# Substitutions in a minibinder against a bacterial PIN domain-containing protein

The target was a bacterial PIN domain-containing protein.

Target sequence: MTLIFDAGAFVAAERGDRQVMALLKAELLAGRTPVTHGGVVGQIWRGGQGRQAPVARLLDGVEVVPLDDELGRHAGVLLKHTGGRDVIDAAVVLLARDGDTILTSDPGDLTALAAEADIHLDLVTV

Starting binder sequence: MSERERAAQRARAANIRRLQAKGFEITRIVVKEEGGRRVVYQARVTVNDDDSVTYTPIFRVSN

Co-folded model of the target and the binder:
Amino acid sequence: MTLIFDAGAFVAAERGDRQVMALLKAELLAGRTPVTHGGVVGQIWRGGQGRQAPVARLLDGVEVVPLDDELGRHAGVLLKHTGGRDVIDAAVVLLARDGDTILTSDPGDLTALAAEADIHLDLVTV
Amino acid sequence: MSERERAAQRARAANIRRLQAKGFEITRIVVKEEGGRRVVYQARVTVNDDDSVTYTPIFRVSN
Repeated sequence: MTLIFDAGAFVAAERGDRQVMALLKAELLAGRTPVTHGGVVGQIWRGGQGRQAPVARLLDGVEVVPLDDELGRHAGVLLKHTGGRDVIDAAVVLLARDGDTILTSDPGDLTALAAEADIHLDLVTV
Repeated sequence: MSERERAAQRARAANIRRLQAKGFEITRIVVKEEGGRRVVYQARVTVNDDDSVTYTPIFRVSN
């Protein structure tokens, strides 16, 4: 079981929410490294200064998977079937396996994608 | 249910309880057949005392 962070997890930390950092620390102590991908980093990274100090700390603790050609192609196929346009969300869902958990600010946006991909995952609202 | 399946159920229940104790809301995608059609719901997750999980539909995502 792996935690996967979408942009909402990092935005929560940027706005001063300490719960996501506490969860990251608990996962790392349990020997689990949360995962995100480079597209999510691109959505949220604006230099790491000021309000983004907590974002930088979260990124130090997570594994960032490349949004490479293979992941991008799989995301594109998933979007074809859902009629969606958000490749970053599609790629987030595709990082998951059955039993994984995604931290998101809008679980409704990911529900159709996960259903189409036939991935049975839990969604945590941040 | 096998020992492996029971252990997996306990592990998932413990994870959900830990997240909920920290104040997180947890939902899951649930697919049901209604009148011969596949209907997708976003459902609230509740862990029961026996580590089983109950899904309470919140809203319908597709038919």

Every structure and binding effect described here was computed rather than measured.

## 1. I26V and Q42L

I26V and Q42L together improved predicted affinity. In the binder's first strand, the smaller V26 stayed against target D122 but lost target V124, while neighbouring T27 gained a hydrogen bond to the backbone of target L123. Leucine, like glutamine before it, rested on target P107. Neither substitution could be credited alone, and both entered the parent sequence.

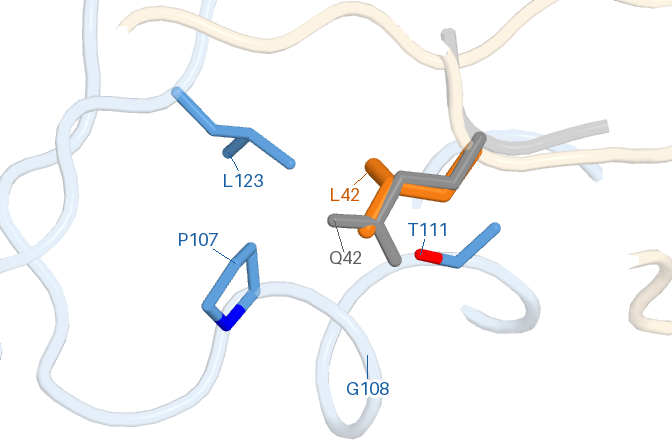
Q42L beside target P107, G108, T111 and L123, with the old side chain in gray, the new one in orange and target residues in blue. Each close-up shows one of several predicted models, with close polar atoms joined by dashes; the description keeps to bonds found in a majority of the models.

## 2. K22E, L42A and F59D

K22E, L42A and F59D rendered the binder less potent in predicted binding. E22 kept the backbone hydrogen bond to target Q19, but A42 no longer reached target P107, and D59 lost the phenylalanine's contact with target G108. Stripping nonpolar surface from the binder's sheet may have loosened its fit on this patch. The parent sequence was retained.

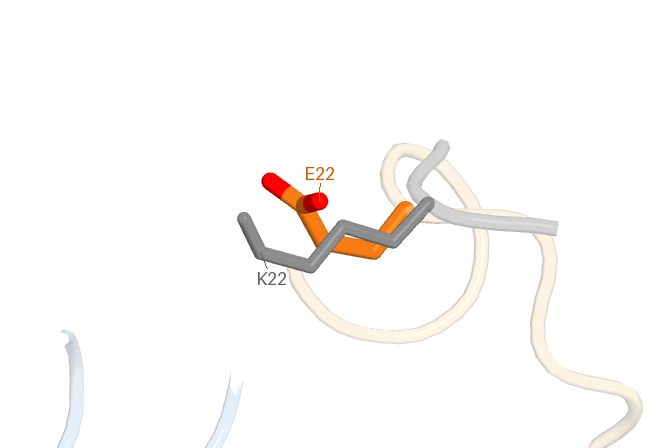
K22E, with no target residue near enough to be drawn.

## 3. I16V, K22M and L42Q

With I16V, K22M and L42Q, predicted binding improved greatly. At the end of the binder's helix, M22 preserved the backbone hydrogen bond to target Q19 and added packing against target A22 and L23, a nonpolar surface well suited to methionine. Position 16 still only grazed target D122, and the restored Q42 lay on target P107. Binder N15 also gained a hydrogen bond to target T101. The methionine offered a plausible explanation, although it was not tested alone. This mutant became the parent sequence.

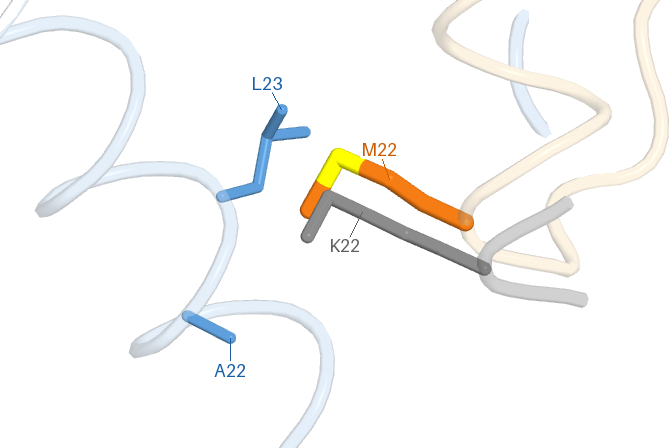
K22M beside target A22 and L23.

## 4. R12K, L19V and R28K

What R12K, L19V and R28K produced was far weaker predicted binding. In the parent sequence, R12 and R28 formed salt bridges with target D122, and L19 leaned on target L23. The mutant could not be placed reliably on the target, so its contacts were unknown. Lysine keeps the charge but lacks arginine's broad hydrogen-bonding group, and valine is shorter than leucine; either difference might have mattered. None was kept.

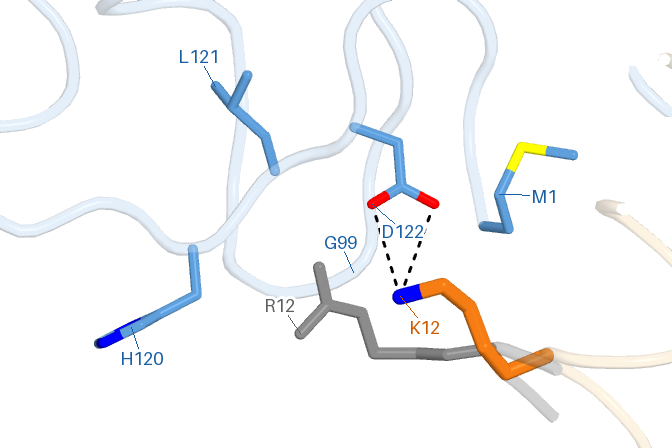
R12K with target M1, G99, H120, L121 and D122.

## 5. T27M and I29S

With T27M and I29S, the binder was expected to bind about as tightly as before. M27 retained the backbone pairing with target L123 and added packing against it. S29 gave up the isoleucine's contacts with target A114 and L123, but touched target A115 and hydrogen-bonded to the backbone of target T111. Elsewhere, binder R38 gained a salt bridge to target E116 as binder R12 lost its bridge to target D122. Gains and losses apparently cancelled, and the parent sequence stood.

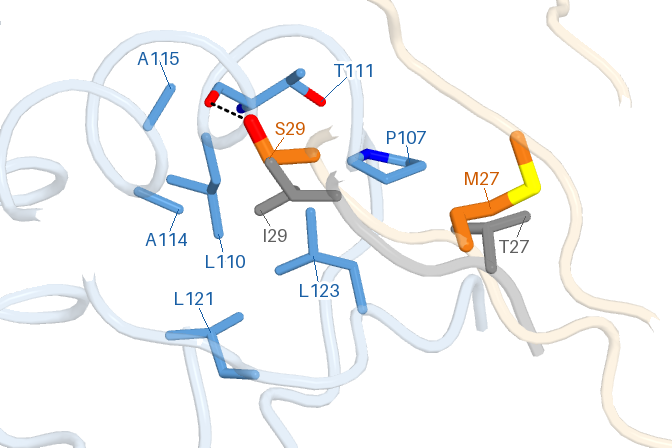
I29S and T27M near target P107, T111, A114, A115 and L123.

## 6. F24Q, R38Q and Q42R

F24Q, R38Q and Q42R sharply weakened predicted affinity. F24 had covered target Q19, L23 and V124, R38 had hydrogen-bonded to the backbone of target A115, and Q42 had lain on target P107. No trustworthy bound arrangement emerged for the mutant. Putting a polar amide on the largely nonpolar patch beneath F24 was one possible cause, inseparable here from the other changes. The mutant was dropped.

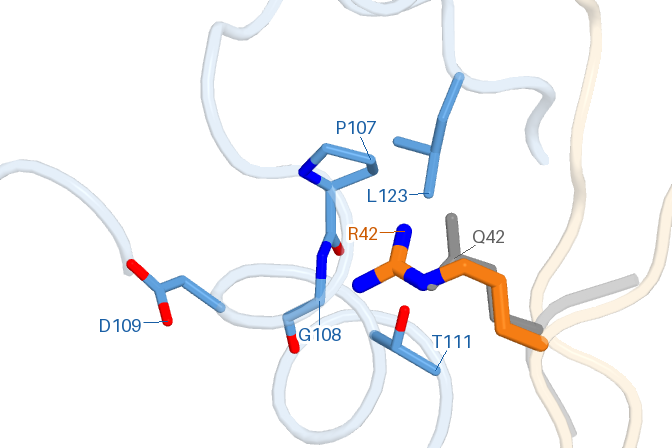
Q42R, laid onto the parent sequence's pose, near target P107, G108, D109, T111 and L123.

## 7. R12P, E25Q and Q42M

R12P, E25Q and Q42M made the modelled binder less potent. P12 lost the arginine's salt bridge to target D122 and its packing on target M1. In the binder's loop, Q25 no longer hydrogen-bonded to target T125, whereas M42 maintained the contact with target P107. The lost polar interactions probably outweighed a new backbone bond between binder I29 and target L121. The parent sequence was unchanged.

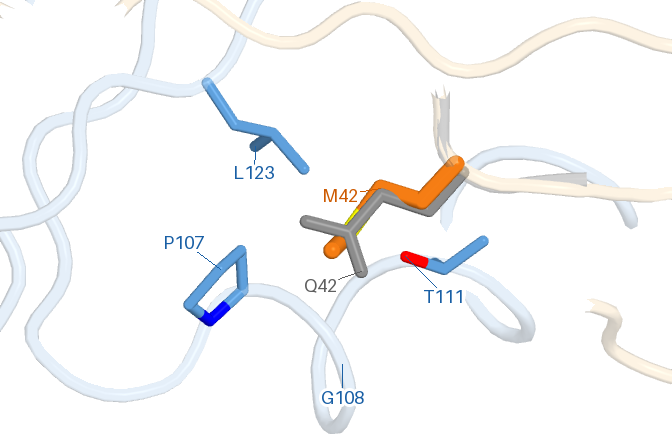
Q42M beside target P107, G108, T111 and L123.

## 8. G23S, E25G and T27I

With G23S, E25G and T27I, predicted binding weakened. S23, like the glycine, only brushed target Q19. I27 kept the backbone pairing with target L123 and packed against target P107 and L123, but G25 lost both the backbone and side-chain hydrogen bonding to target T125. A glutamate at 25 may help hold the loop against the target's strand, since that pairing also lapsed in the mutant carrying glutamine. These substitutions were set aside.

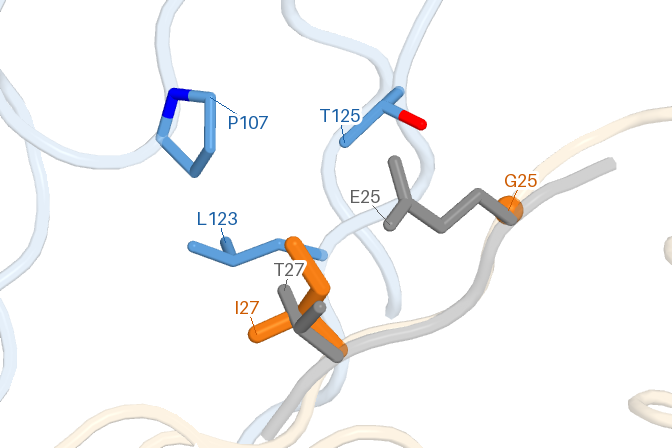
T27I and E25G with target P107, L123 and T125.

## 9. A11Y

A11Y produced essentially unaltered binding in the prediction. The alanine, on the binder's helix, had scarcely reached target M1, and the tyrosine hydrogen-bonded to that residue's backbone. However, binder R12 came away from target M1, and binder N15 lost its bond to target T101. This looked like an even trade at the rim of the interface, and the parent sequence kept its alanine.

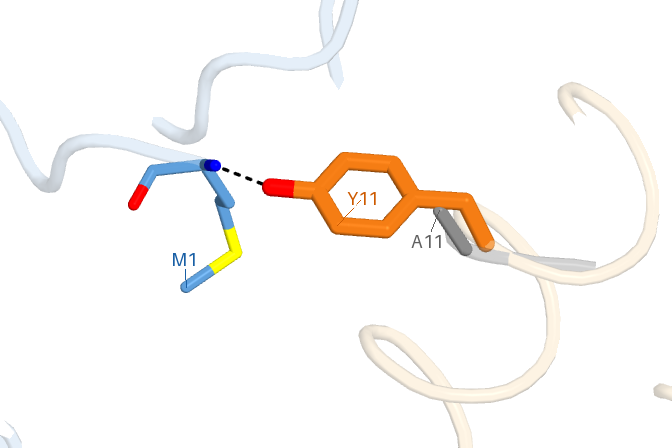
A11Y beside target M1.

## 10. R18G and L19H

With R18G and L19H, the binder was expected to bind much less tightly. Glycine removed the salt bridge to target E27 and may also have destabilized the binder's helix. Any relief from moving a positive charge away from target R32 was apparently insufficient. Meanwhile, the more polar H19 lay against target T101 and V124 instead of target L23, the leucine's partner. Either substitution could have driven the loss, and neither was carried forward.

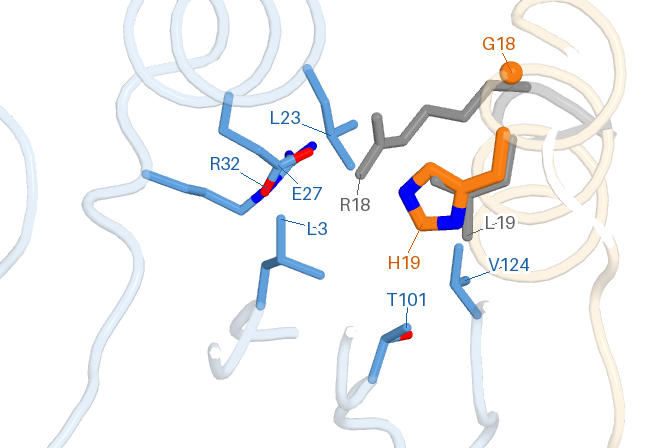
L19H and R18G among target L23, E27, R32, T101 and V124.

## 11. F24L and Y41Q

F24L and Y41Q left predicted affinity about where it was. L24 covered target Q19, L23 and V124 just as the phenylalanine had, suggesting that this site needed a sizeable hydrophobic group but not necessarily a ring. Y41 had been only marginally in touch with target T111, so little was given up when Q41 made no lasting contact. The parent sequence stayed in place.

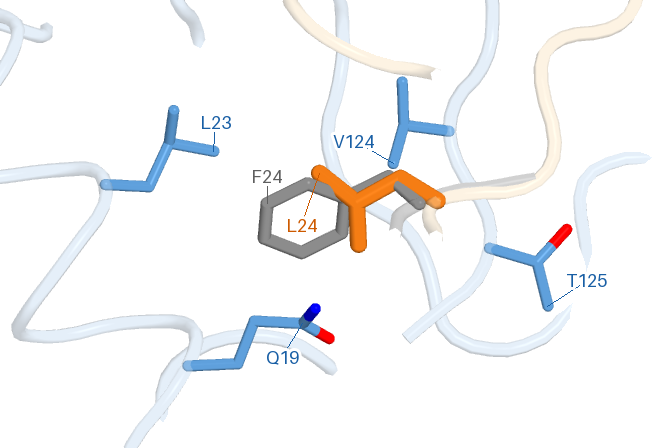
F24L with target Q19, L23, V124 and T125.

## 12. V26W and R28V

V26W and R28V rendered the binder far less potent in predicted binding. Both positions had faced target D122 from the first strand, V26 packing against it and R28 pairing with its charge. The modelled complex was too uncertain for new contacts to be read. Tryptophan may have crowded the closely paired strands, and valine at 28 could not supply a salt bridge. The mutant was discarded.

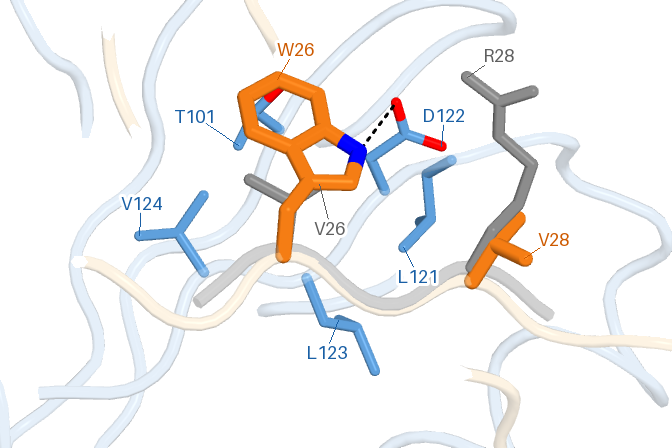
V26W and R28V near target T101, L121, D122, L123 and V124.

## 13. T27L

With T27L, computed binding held steady. The backbone hydrogen bond to target L123 survived, and the leucine reached target P107, while binder I29 lost touch with target A114. Threonine, methionine, isoleucine and leucine had now all supported the same pairing, which suggested that position 27 worked mainly through its main chain. The threonine was retained.

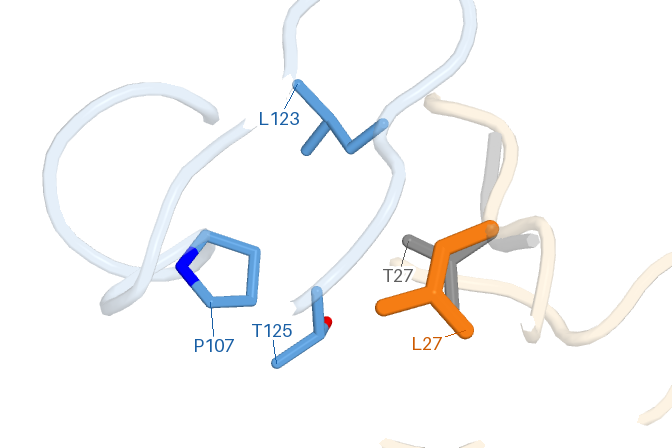
T27L beside target P107, L123 and T125.

## 14. N15F

What N15F produced was much weaker predicted binding. The asparagine had rested on target M1 and hydrogen-bonded to target T101. The phenylalanine still touched both and also pressed against target E27, but could not make the hydrogen bond. Since this was a lone substitution, the penalty belonged to position 15, probably because a bulky nonpolar ring suited these polar neighbours poorly. N15 stayed in the parent sequence.

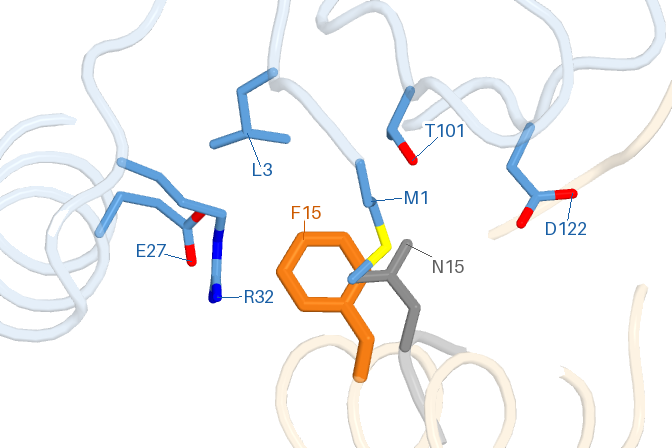
N15F among target M1, L3, E27, R32, T101 and D122.

## 15. N15E, E25N and V26I

With N15E, E25N and V26I, the binder was expected to bind far less tightly. E15 remained on target M1, but lost the hydrogen bond to target T101 and brought a negative charge close to target E27. N25 kept only the backbone pairing with target T125, and I26 sat on target D122 as the valine had. Repulsion and the missing bond at 15 were plausible causes, in keeping with the sensitivity seen with N15F, though the other substitutions may have contributed. None was adopted.

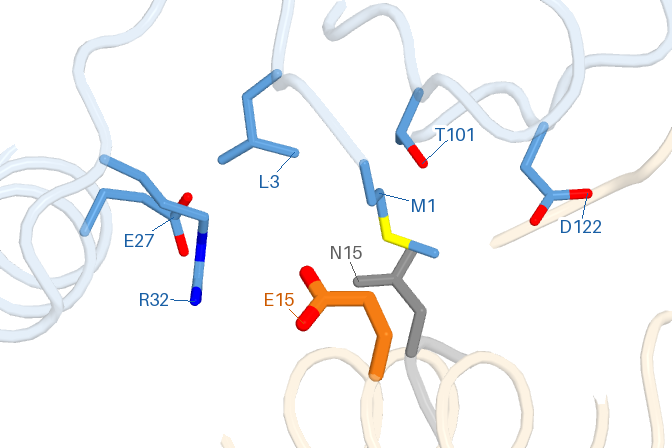
N15E among target M1, L3, E27, R32, T101 and D122.

## 16. I29Y

I29Y improved predicted affinity for the target. The isoleucine had contacted target T111, A114 and L123. The tyrosine instead lay across target A114, A115 and I119 and hydrogen-bonded to target H120. A ring with a polar tip seemed to suit this junction of helix and loop, offering a reach that the earlier serine lacked. Farther away, binder L19 gained contact with target V124, and binder F24 with target V20. This mutant became the parent sequence.

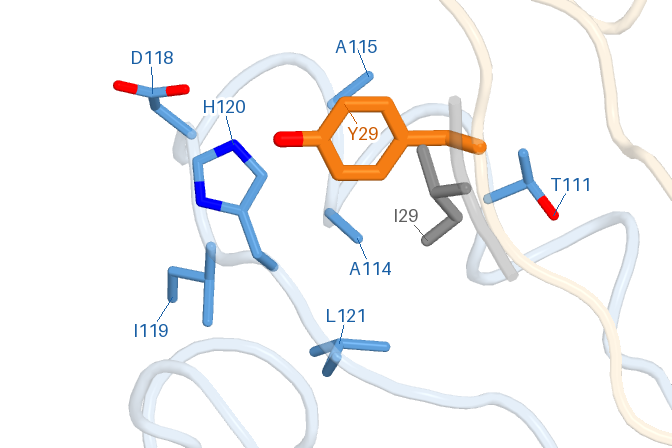
I29Y with target T111, A114, A115, I119 and H120.

## 17. R12P

R12P on its own made the modelled binder less potent. In the new parent sequence, R12 packed against target H120, hydrogen-bonded to its backbone and formed a salt bridge with target D122. Proline held none of these contacts and may also have distorted the binder's helix, as it has no backbone amide hydrogen to donate. The result agreed with mutant 7, and the arginine was kept.

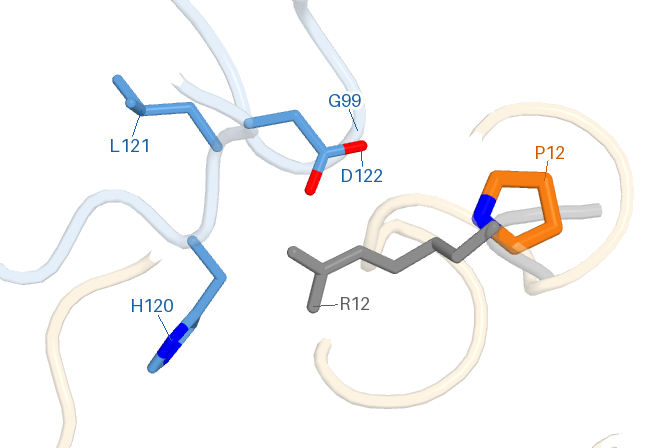
R12P near target G99, H120, L121 and D122.

## 18. V61F

With V61F, predicted binding stayed much the same. From the binder's third strand, the phenylalanine met target T111 and A112, as the valine had, while binder Q42 lost its contact with target P107. The site apparently had room for the ring but offered it no new partner, so the substitution was not taken up.

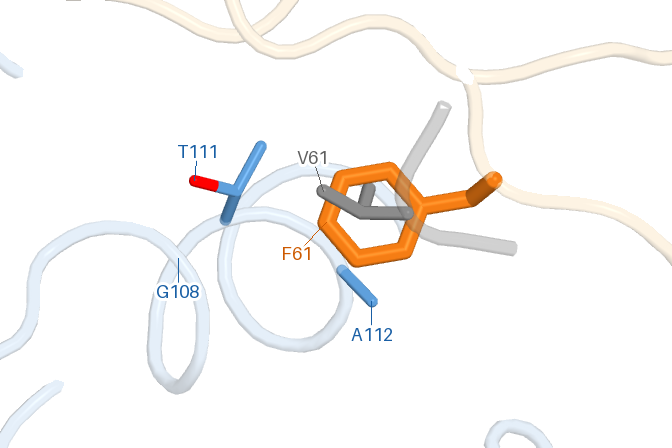
V61F beside target G108, T111 and A112.

## The best design and what the target favors

The best design overall was mutant 16, which carried I16V, K22M, I26V and I29Y, with position 42 back at its original glutamine. It was predicted to bind far better than the starting sequence, and its interface was modelled with confidence.

Final binder sequence: MSERERAAQRARAANVRRLQAMGFEVTRYVVKEEGGRRVVYQARVTVNDDDSVTYTPIFRVSN

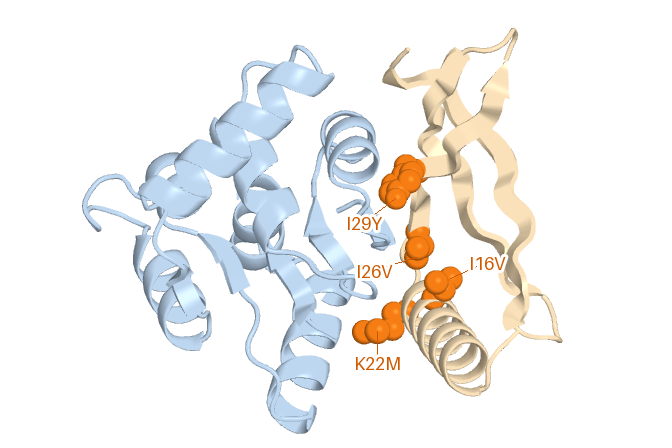
The whole final complex, with the target in pale blue, the binder in pale orange and side chains that differ from the start as orange spheres.

The predictions favored a binder that paired its backbone with the target's strand, through binder E25 to target T125 and binder T27 to target L123. Position 27 tolerated different side chains, whereas every mutant that replaced E25 fared worse, always alongside other changes. Around target D122, the preferred arrangement was a compact valine at binder position 26 with arginines at 12 and 28. On the binder's helix, it was a small, neutral hydrogen-bonding residue at 15 for target T101, and an arginine at 18 for target E27.

Hydrophobic side chains were favored at binder positions 19, 22 and 24, around target L23, with leucine apparently serving as well as phenylalanine at 24. Tyrosine was the best residue tried at 29, where it combined packing with a hydrogen bond. Extra bulk at binder positions 11, 27 and 61 brought no clear predicted gain.

The clearest things to avoid, from single substitutions, were phenylalanine at 15 and proline at 12. Less directly, the combined mutants argued against a negative charge facing target E27, glycine at binder position 18, polar residues at 19 or 24, a very large side chain at 26, loss of the arginine at 28, and stripping the binder's sheet of its contacts with target P107 and G108.